# Tuning a minibinder against a Microbacterium single-stranded DNA-binding protein

The target is a single-stranded DNA-binding protein from an unclassified Microbacterium, possibly just one domain of it.

Target sequence: MALRTSTGIRGFVVSDPLLTHTLQRARLYFRFGQERPGSPAAEREYDYGDMVLFGSAAESAYEHLRKGDRFTAEGRVRTDETGRSQFIAGSIGVNGQNHHIRVLHSPAAARDAASADPPSAPERLASSATRE

Starting binder sequence: MSEEKRKRILEILKLVRKEFPKEFQGLAEFFKNPEDENNIAALHGYDFALSVLEEYFGVEASRSEVREVVEEILQ

Modelled complex:
């Protein structure tokens, strides 16, 4: 086997994510929805499931995923005997197909980005720091 | 289910009740009305119990097996 693969899904968050710190690692839980294939836009139908993540992926997703967000995830599906499905994700990211996404790597960078204006703004500290 | 499996699930779910009382309350509520897709705490409680059983303790339990043990705990 040359490549390792996993199952990918897309959907949208329908409940406020819940983060629980368990015995050994964090666990993130939320309900998600998917548009049912073939349903017309005026009468769009949805299927729902449970999303679960563990560890640092759970903590990271808790920081940036909100109810209403679209996501892409990879992992595996678990289905119980009644047909209820759970997705156990290894990783998850915001599906920014219709949005601009900016990655913030530190609290200081987050504060700077929140206060930063386009290059035409005179209040940015960057103009005084650019001696290069 | 075997009596050994039943005792194992019982021990684990009693631990959940002790250490995660909110999640156990949700699990108990889930079985009162499993079709209620708006009761997020109940859905979470059931899903949490499955995670504890399978991911932490390596026990694969069906919904009916979990229900039987929860009902025993609540007697």
């Amino acid at each position: 086997m040359a490549l390792r693969t996993s199952t990918g899904i897309r959907g949208f968050v329908v409940s406020d994510p819940l983060l629980t710190h368990t015995l050994q690692r964090a666990r993130l839980y939320f309900r998600f929805g998917q548009e049912r294939p073939g349903s017309p836009a005026a009468e769009r139908e949805y299927d729902y499931g449970d999303m679960v993540l563990f560890g640092s992926a759970a903590e990271s997703a808790y920081e940036h995923l909100r109810k209403g967000d679209r996501f892409t995830a990879e992992g595996r599906v678990r289905t119980d005997e009644t047909g209820r499905s759970q997705f156990i994700a290894g990783s998850i990211g915001v599906n920014g197909q219709n949005h601009h996404i900016r990655v913030l790597h530190s609290p200081a960078a987050a504060r700077d980005a929140a206060s930063a204006d386009p290059p035409s703004a005179p209040e940015r500290l960057a103009s005084s720091a650019t001696r290069e | 289910m075997s009596e050994e499996k039943r005792k194992r699930i019982l021990e684990i779910l009693k631990l959940v009740r002790k250490e995660f009382p909110k999640e156990f309350q949700g699990l108990a509520e889930f079985f009162k009305n499993p079709e209620d897709e708006n009761n997020i705490a109940a859905l979470h409680g059931y899903d949490f119990a499955l995670s504890v059983l399978e991911e932490y303790f390596g026990v694969e339990a069906s919904r009916s097996e979990v229900r039987e043990v929860v009902e025993e705990i609540l007697q």

Every structure and outcome here is a computed prediction, not a measurement.

## Variant 1: H44M

When H44M is introduced into the binder, the predicted complex is far weaker. His44, on helix 3, rests against target Leu18 and Tyr29 and hydrogen-bonds to target Arg27. Methionine is a poor hydrogen-bond partner, which may explain why the variant cannot be placed reliably.

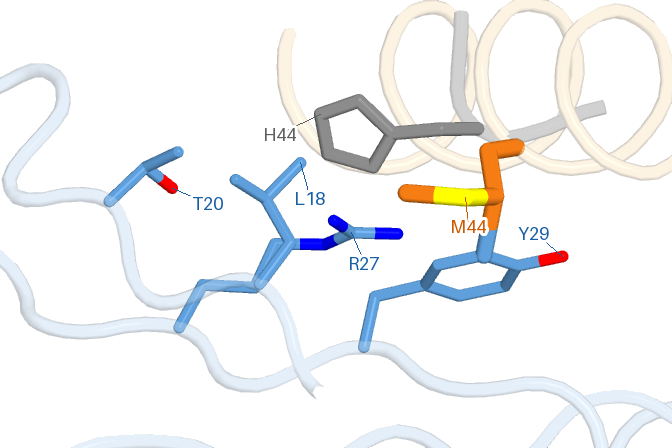
H44M beside target Leu18, Arg27 and Tyr29, with the old side chain gray, the new one orange and target residues blue. These views use one predicted model apiece and draw its polar contacts as dashes; some don't hold up in repeat predictions, and the text doesn't count them.

## Variant 2: I40V and L43F

With I40V and L43F, the complex is predicted to form less readily. Both helix 3 positions keep their neighbors and add one: Val40 touches target Ser15 and now Arg31, and Phe43 touches target Arg31 and now Arg84. However, binder Tyr46 loses its hydrogen bond to target Asp80, and binder Tyr56 leaves target Phe54. The bulkier ring may disturb the helix's seating, though the pair doesn't isolate it.

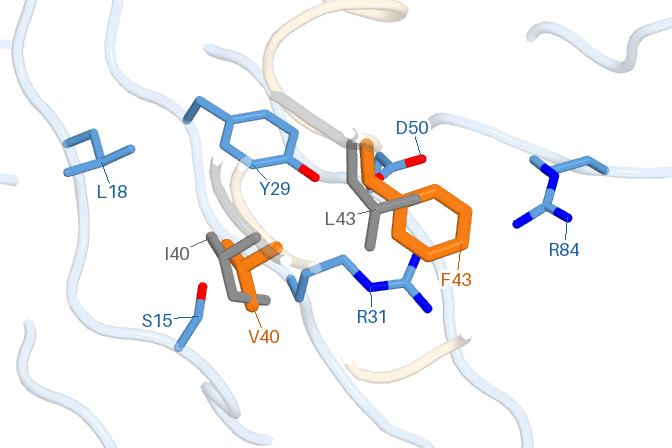
I40V and L43F near target Ser15, Arg31 and Arg84.

## Variant 3: H44F and F48Y

Given H44F and F48Y, the variant is expected to bind far worse than the baseline. Phe44 cannot reproduce histidine's hydrogen bond to target Arg27, while Tyr48 adds a hydroxyl where phenylalanine lay against target Thr20, Thr22 and Arg27. No dependable binding mode emerges, and either substitution could be responsible.

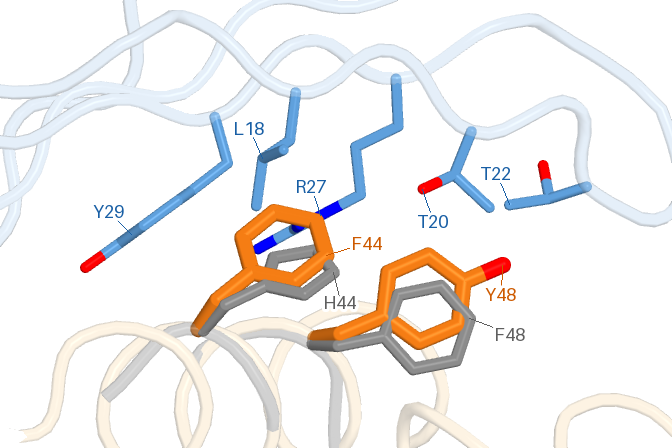
H44F and F48Y, overlaid on the baseline pose, near target Thr20, Thr22, Arg27 and Tyr29.

## Variant 4: F48I

F48I makes the modelled complex much weaker, leaving the binder's position uncertain. Branched isoleucine probably cannot cover target Thr20, Thr22 and Arg27 as the flat ring does, so hydrophobicity alone seems insufficient.

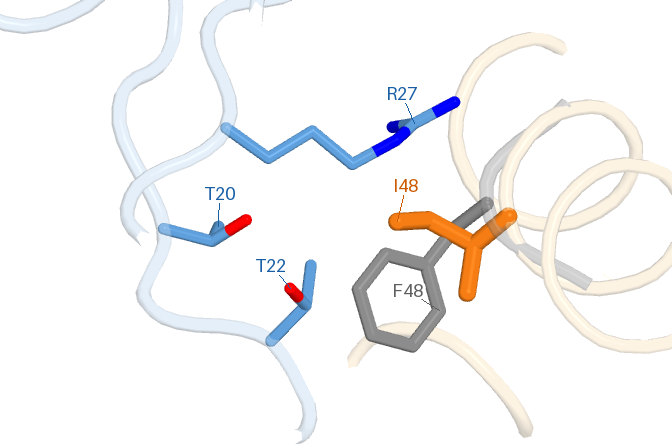
F48I beside target Thr20, Thr22 and Arg27.

## Variant 5: H44N and R63Y

With H44N and R63Y, the complex is predicted to form more readily. Asn44 preserves histidine's contacts, including the hydrogen bond to target Arg27. On helix 4, Arg63 had a salt bridge to target Asp80 but sat near the like-charged target Arg84. Tyr63 instead lies along target Asp80, Glu81 and Thr82, and binder Ser64 gains another hydrogen bond to Glu81.

Relieving the repulsion may help, but neither substitution can take sole credit. Both join the baseline.

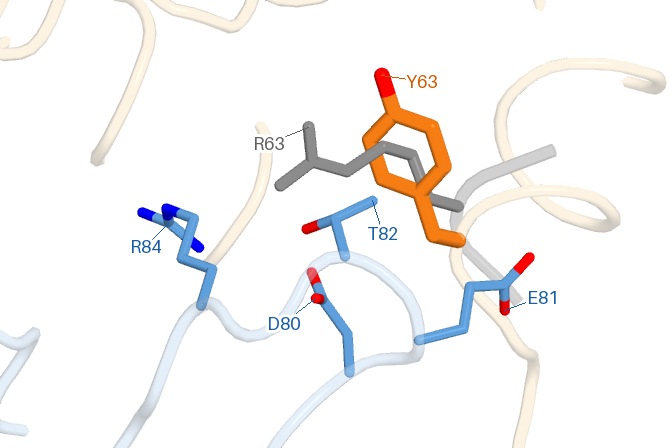
R63Y beside target Asp80, Glu81, Thr82 and Arg84.

## Variant 6: N44D and E54K

Given N44D and E54K, predicted binding falls far short of the baseline, with no trustworthy placement. Asp44 puts a charge against target Leu18 and Tyr29, albeit near Arg27. Lys54 reverses the charge of a helix 3 glutamate that paired with target Arg76 and Arg78. Repulsion there is a plausible cause, though not an isolated one.

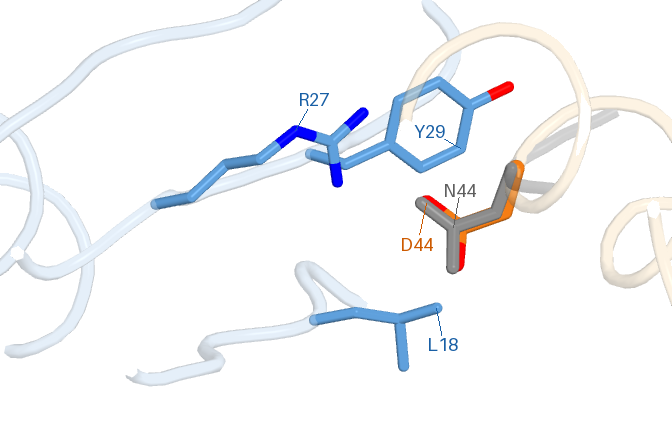
N44D, overlaid on the baseline pose, near target Leu18, Arg27 and Tyr29.

## Variant 7: Y46S

When Y46S is introduced, the predicted complex is far weaker and its geometry unresolved. In this baseline, Tyr46 reaches from helix 3 to lean on target Arg84. Serine keeps a hydroxyl but probably lacks the necessary reach and surface.

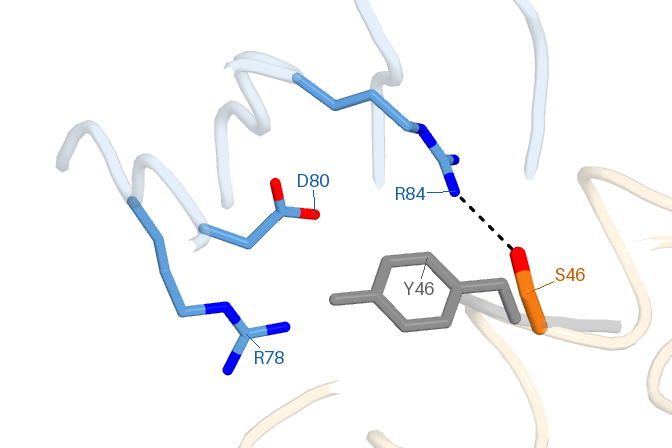
Y46S near target Arg78, Asp80 and Arg84.

## Variant 8: E23T and E55D

With E23T and E55D, the modelled complex forms much less readily and has no reliable arrangement. Glu23, on helix 2, only grazes target Thr20, whereas Glu55, on helix 3, touches target Phe54 and forms a salt bridge with target Arg76. Aspartate may be too short for both jobs, but E23T could also contribute.

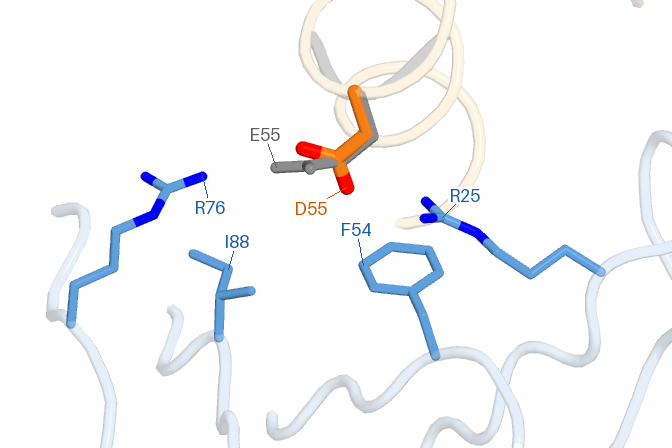
E55D, overlaid on the baseline pose, near target Phe54 and Arg76.

## Variant 9: F30L

Given F30L, the variant is expected to bind far worse than the baseline, and its placement is doubtful. Phe30, on helix 2, lies against target Arg84. Aromatic rings suit arginine's flat, charged end, an interaction leucine cannot offer; altered packing within the binder is another possibility.

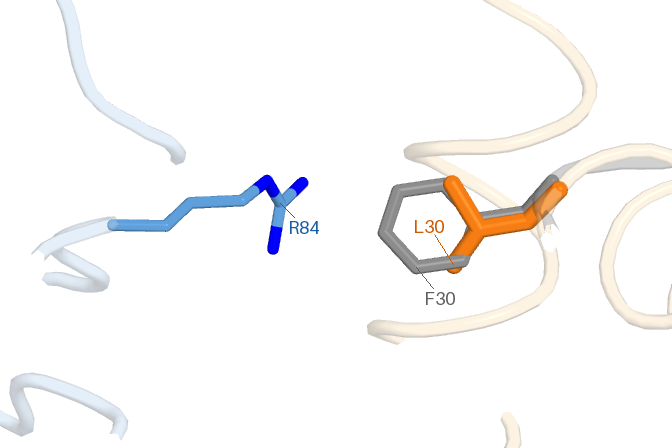
F30L, overlaid on the baseline pose, near target Arg84.

## Variant 10: F20Y and E55W

F20Y and E55W together make the predicted complex much weaker, with no convincing docking. Tyr20 adds a hydroxyl to a loop residue that touched target Thr22. Trp55 removes the charge that paired with target Arg76 and adds bulk beside target Phe54. It is the more drastic change, but the blame cannot be assigned.

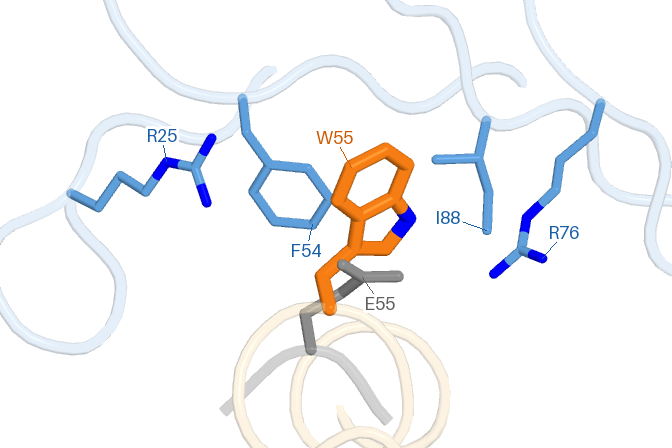
E55W near target Arg25, Phe54, Arg76 and Ile88.

## Variant 11: F20H

With F20H, the complex is predicted to form more readily. His20 keeps the contact with target Thr22, while binder Tyr56 shifts from target Leu23 to Gln24. A smaller, polar ring may suit this threonine-bearing edge, though the contacts don't clearly explain the gain. F20H joins the baseline.

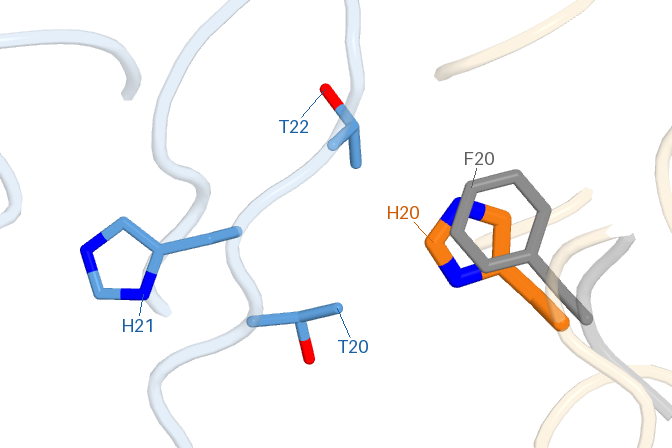
F20H beside target Thr20, His21 and Thr22.

## Variant 12: L43Q

Given L43Q, expected binding falls well below the baseline. Gln43 trades leucine's contact with target Arg31 for a hydrogen bond to target Arg84. Binder Phe30 and Pro34 lose their hold on Arg84, and binder Leu50 leaves target Arg78. Alongside variant 2, this suggests that both leucine's shape and its nonpolar character matter.

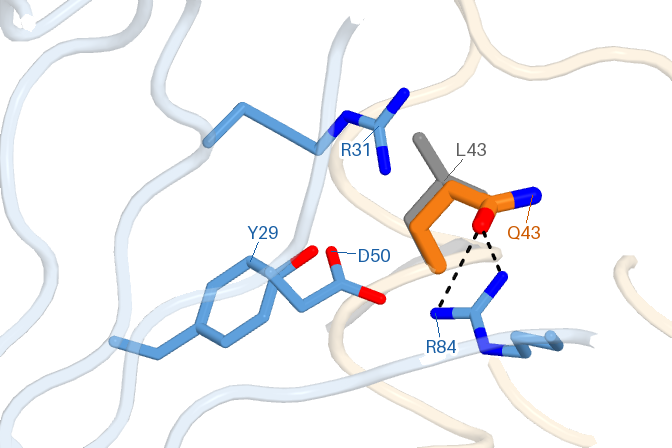
L43Q near target Tyr29, Arg31 and Arg84.

## Variant 13: D47S

When D47S is introduced, the predicted complex is tighter. Asp47, in the middle of helix 3, formed a salt bridge with target Arg27 but sat close to target Asp50. Neutral Ser47 hydrogen-bonds to Arg27 instead and keeps the contacts with target Gln86 and Tyr29. Binder Glu23 also gains a hydrogen bond to target Thr20, while binder Tyr46 leaves target Arg84.

Removing the repulsion apparently outweighs losing the salt bridge. D47S is carried forward.

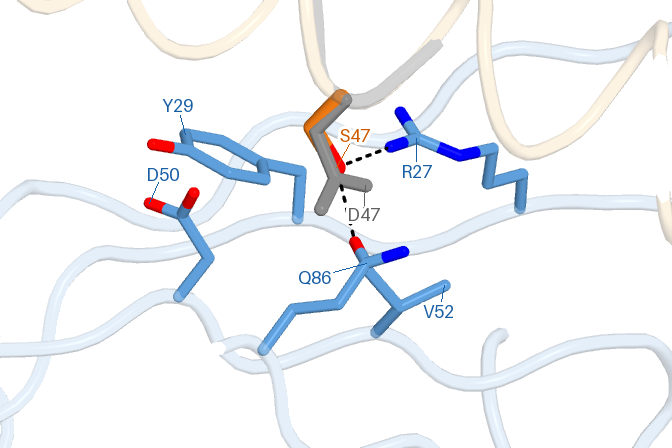
D47S among target Arg27, Tyr29, Asp50 and Gln86.

## Variant 14: S51W

With S51W, the modelled complex forms far less readily. Like serine, Trp51 touches target Arg27 and Phe54, and it also reaches target Thr22, but the hydrogen bond to Arg27 disappears. So do other contacts, including the salt bridge from binder Glu37 to target Arg84. The large ring probably crowds helix 3 against the target's strands.

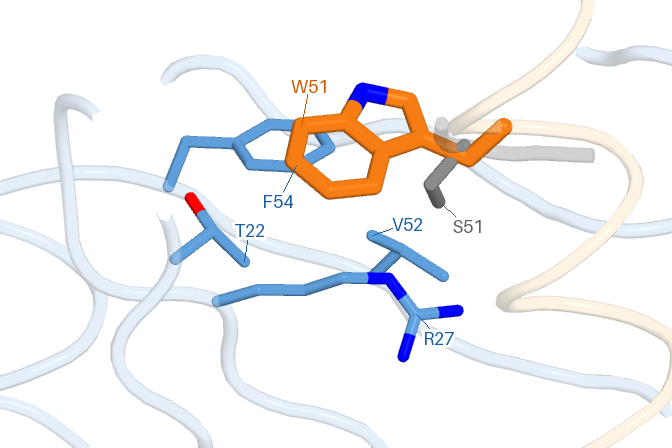
S51W beside target Thr22, Arg27 and Phe54.

## Variant 15: I40V

Given I40V alone, predicted binding roughly equals the baseline, which stays unchanged. Valine touches target Ser15 just as isoleucine does. This points to L43F as the likelier problem in variant 2, although the baseline has since changed.

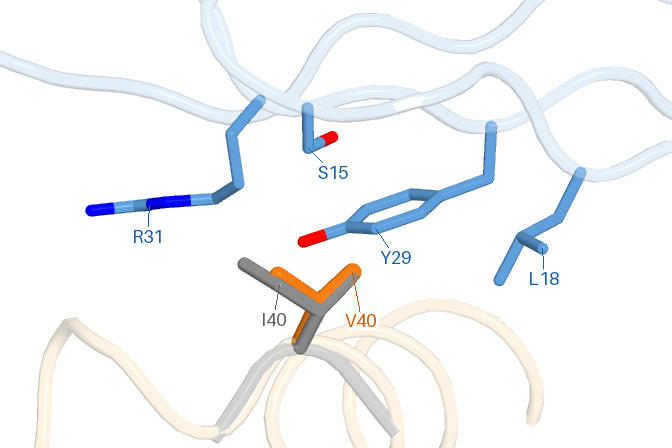
I40V near target Ser15 and Arg31.

## Variant 16: E35D and A61V

When E35D and A61V are introduced, the predicted complex is about as tight, and neither is kept. Both sit in binder loops. Asp35 loses a marginal contact with target Arg84, while Val61 retains the backbone hydrogen bond to target Arg78. Small gains and losses elsewhere seem to cancel.

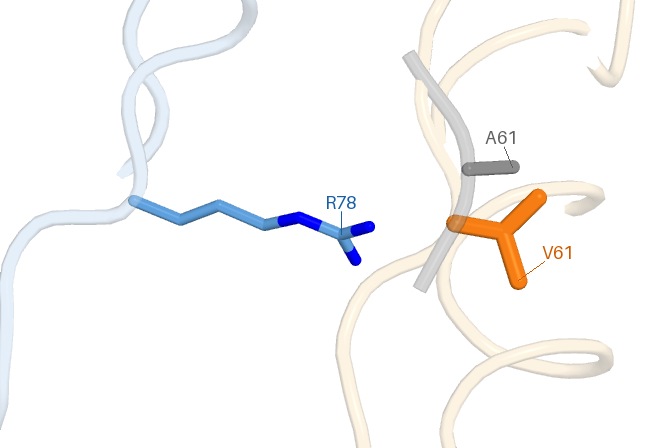
A61V beside target Arg78.

## Variant 17: A61G

With A61G, the complex is predicted to form about as readily, so alanine stays. The hydrogen bond to target Arg78 persists. It comes from the backbone, which probably explains why glycine, alanine and valine all serve.

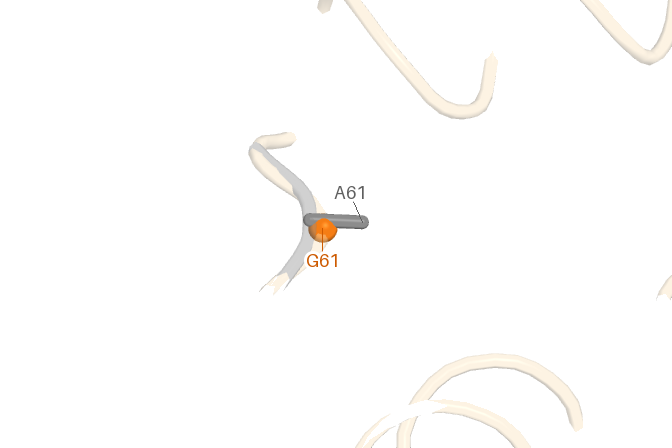
A61G, with no target residue close enough to be drawn.

## Variant 18: E37N

Given E37N, the variant is expected to bind far worse than the baseline. Glu37, in the loop before helix 3, forms salt bridges with target Arg31 and Arg84. Asn37 instead touches target Ser15 and Arg31 and makes a backbone hydrogen bond to Arg31, and the binder docks differently. That shift may matter more than the lost charge itself.

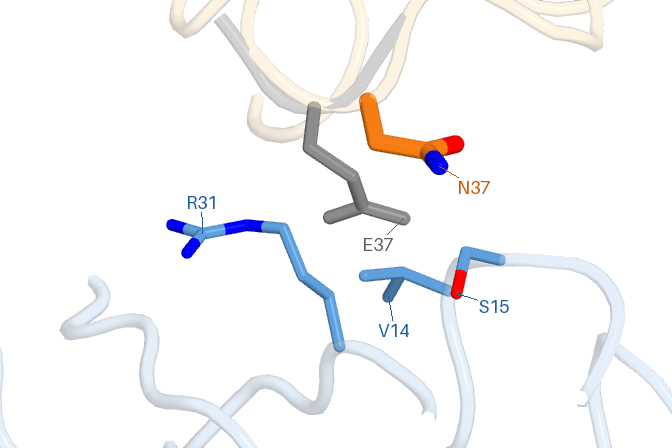
E37N near target Val14, Ser15 and Arg31, with the baseline binder overlaid on the variant's pose.

## Variant 19: E37Y

E37Y leaves the predicted complex about as tight, and is not kept. Tyr37 only brushes target Arg31 and Arg84, so the salt bridges appear dispensable. The contacts don't explain why tyrosine is tolerated when asparagine is not.

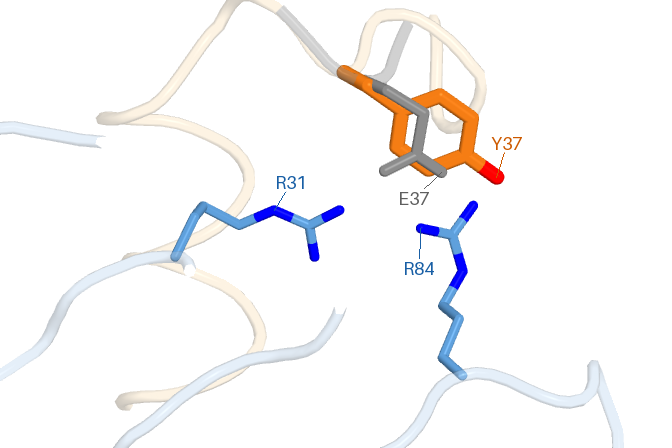
E37Y near target Arg31 and Arg84.

## What this target wants

The best design is variant 13, which carries F20H, H44N, D47S and R63Y. It has a confidently modelled interface and is predicted to bind far better than the starting design.

Final binder sequence: MSEEKRKRILEILKLVRKEHPKEFQGLAEFFKNPEDENNIAALNGYSFALSVLEEYFGVEASYSEVREVVEEILQ

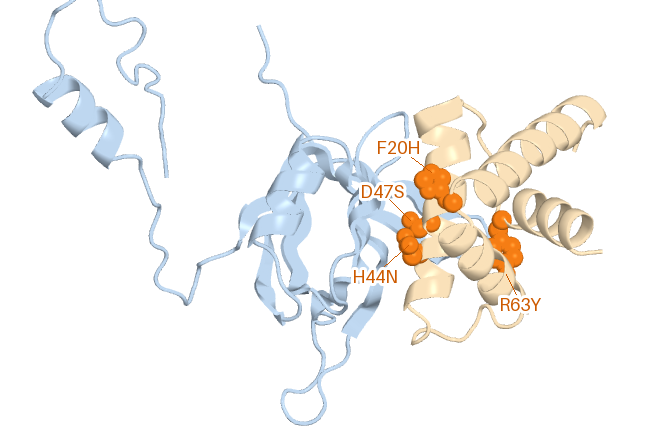
The final complex, with the target pale blue, the binder pale orange and the side chains that differ from the start shown as orange spheres.

The predictions favor an interface carried by helix 3, with compact, neutral hydrogen-bonding residues around target Arg27: binder Asn44, Ser47 and Ser51. Around these, they favor leucine at binder position 43, against target Arg31, and aromatic rings at 30, 46 and 48. Histidine at 20 suits the edge by target Thr22, and tyrosine at 63 fits along target Asp80 to Thr82, though it was only tested in a pair.

Binder Glu54 and Glu55, facing target Arg78 and Arg76, look worth keeping, again on evidence from paired substitutions. Binder positions 40 and 61 tolerate modest changes, while 37 accepts glutamate or tyrosine but not asparagine.

The predictions argue against bulk at binder position 51, nonpolar side chains at 44, loss of the aromatic rings, and an acidic residue at 47, where a salt bridge to target Arg27 comes with repulsion from target Asp50.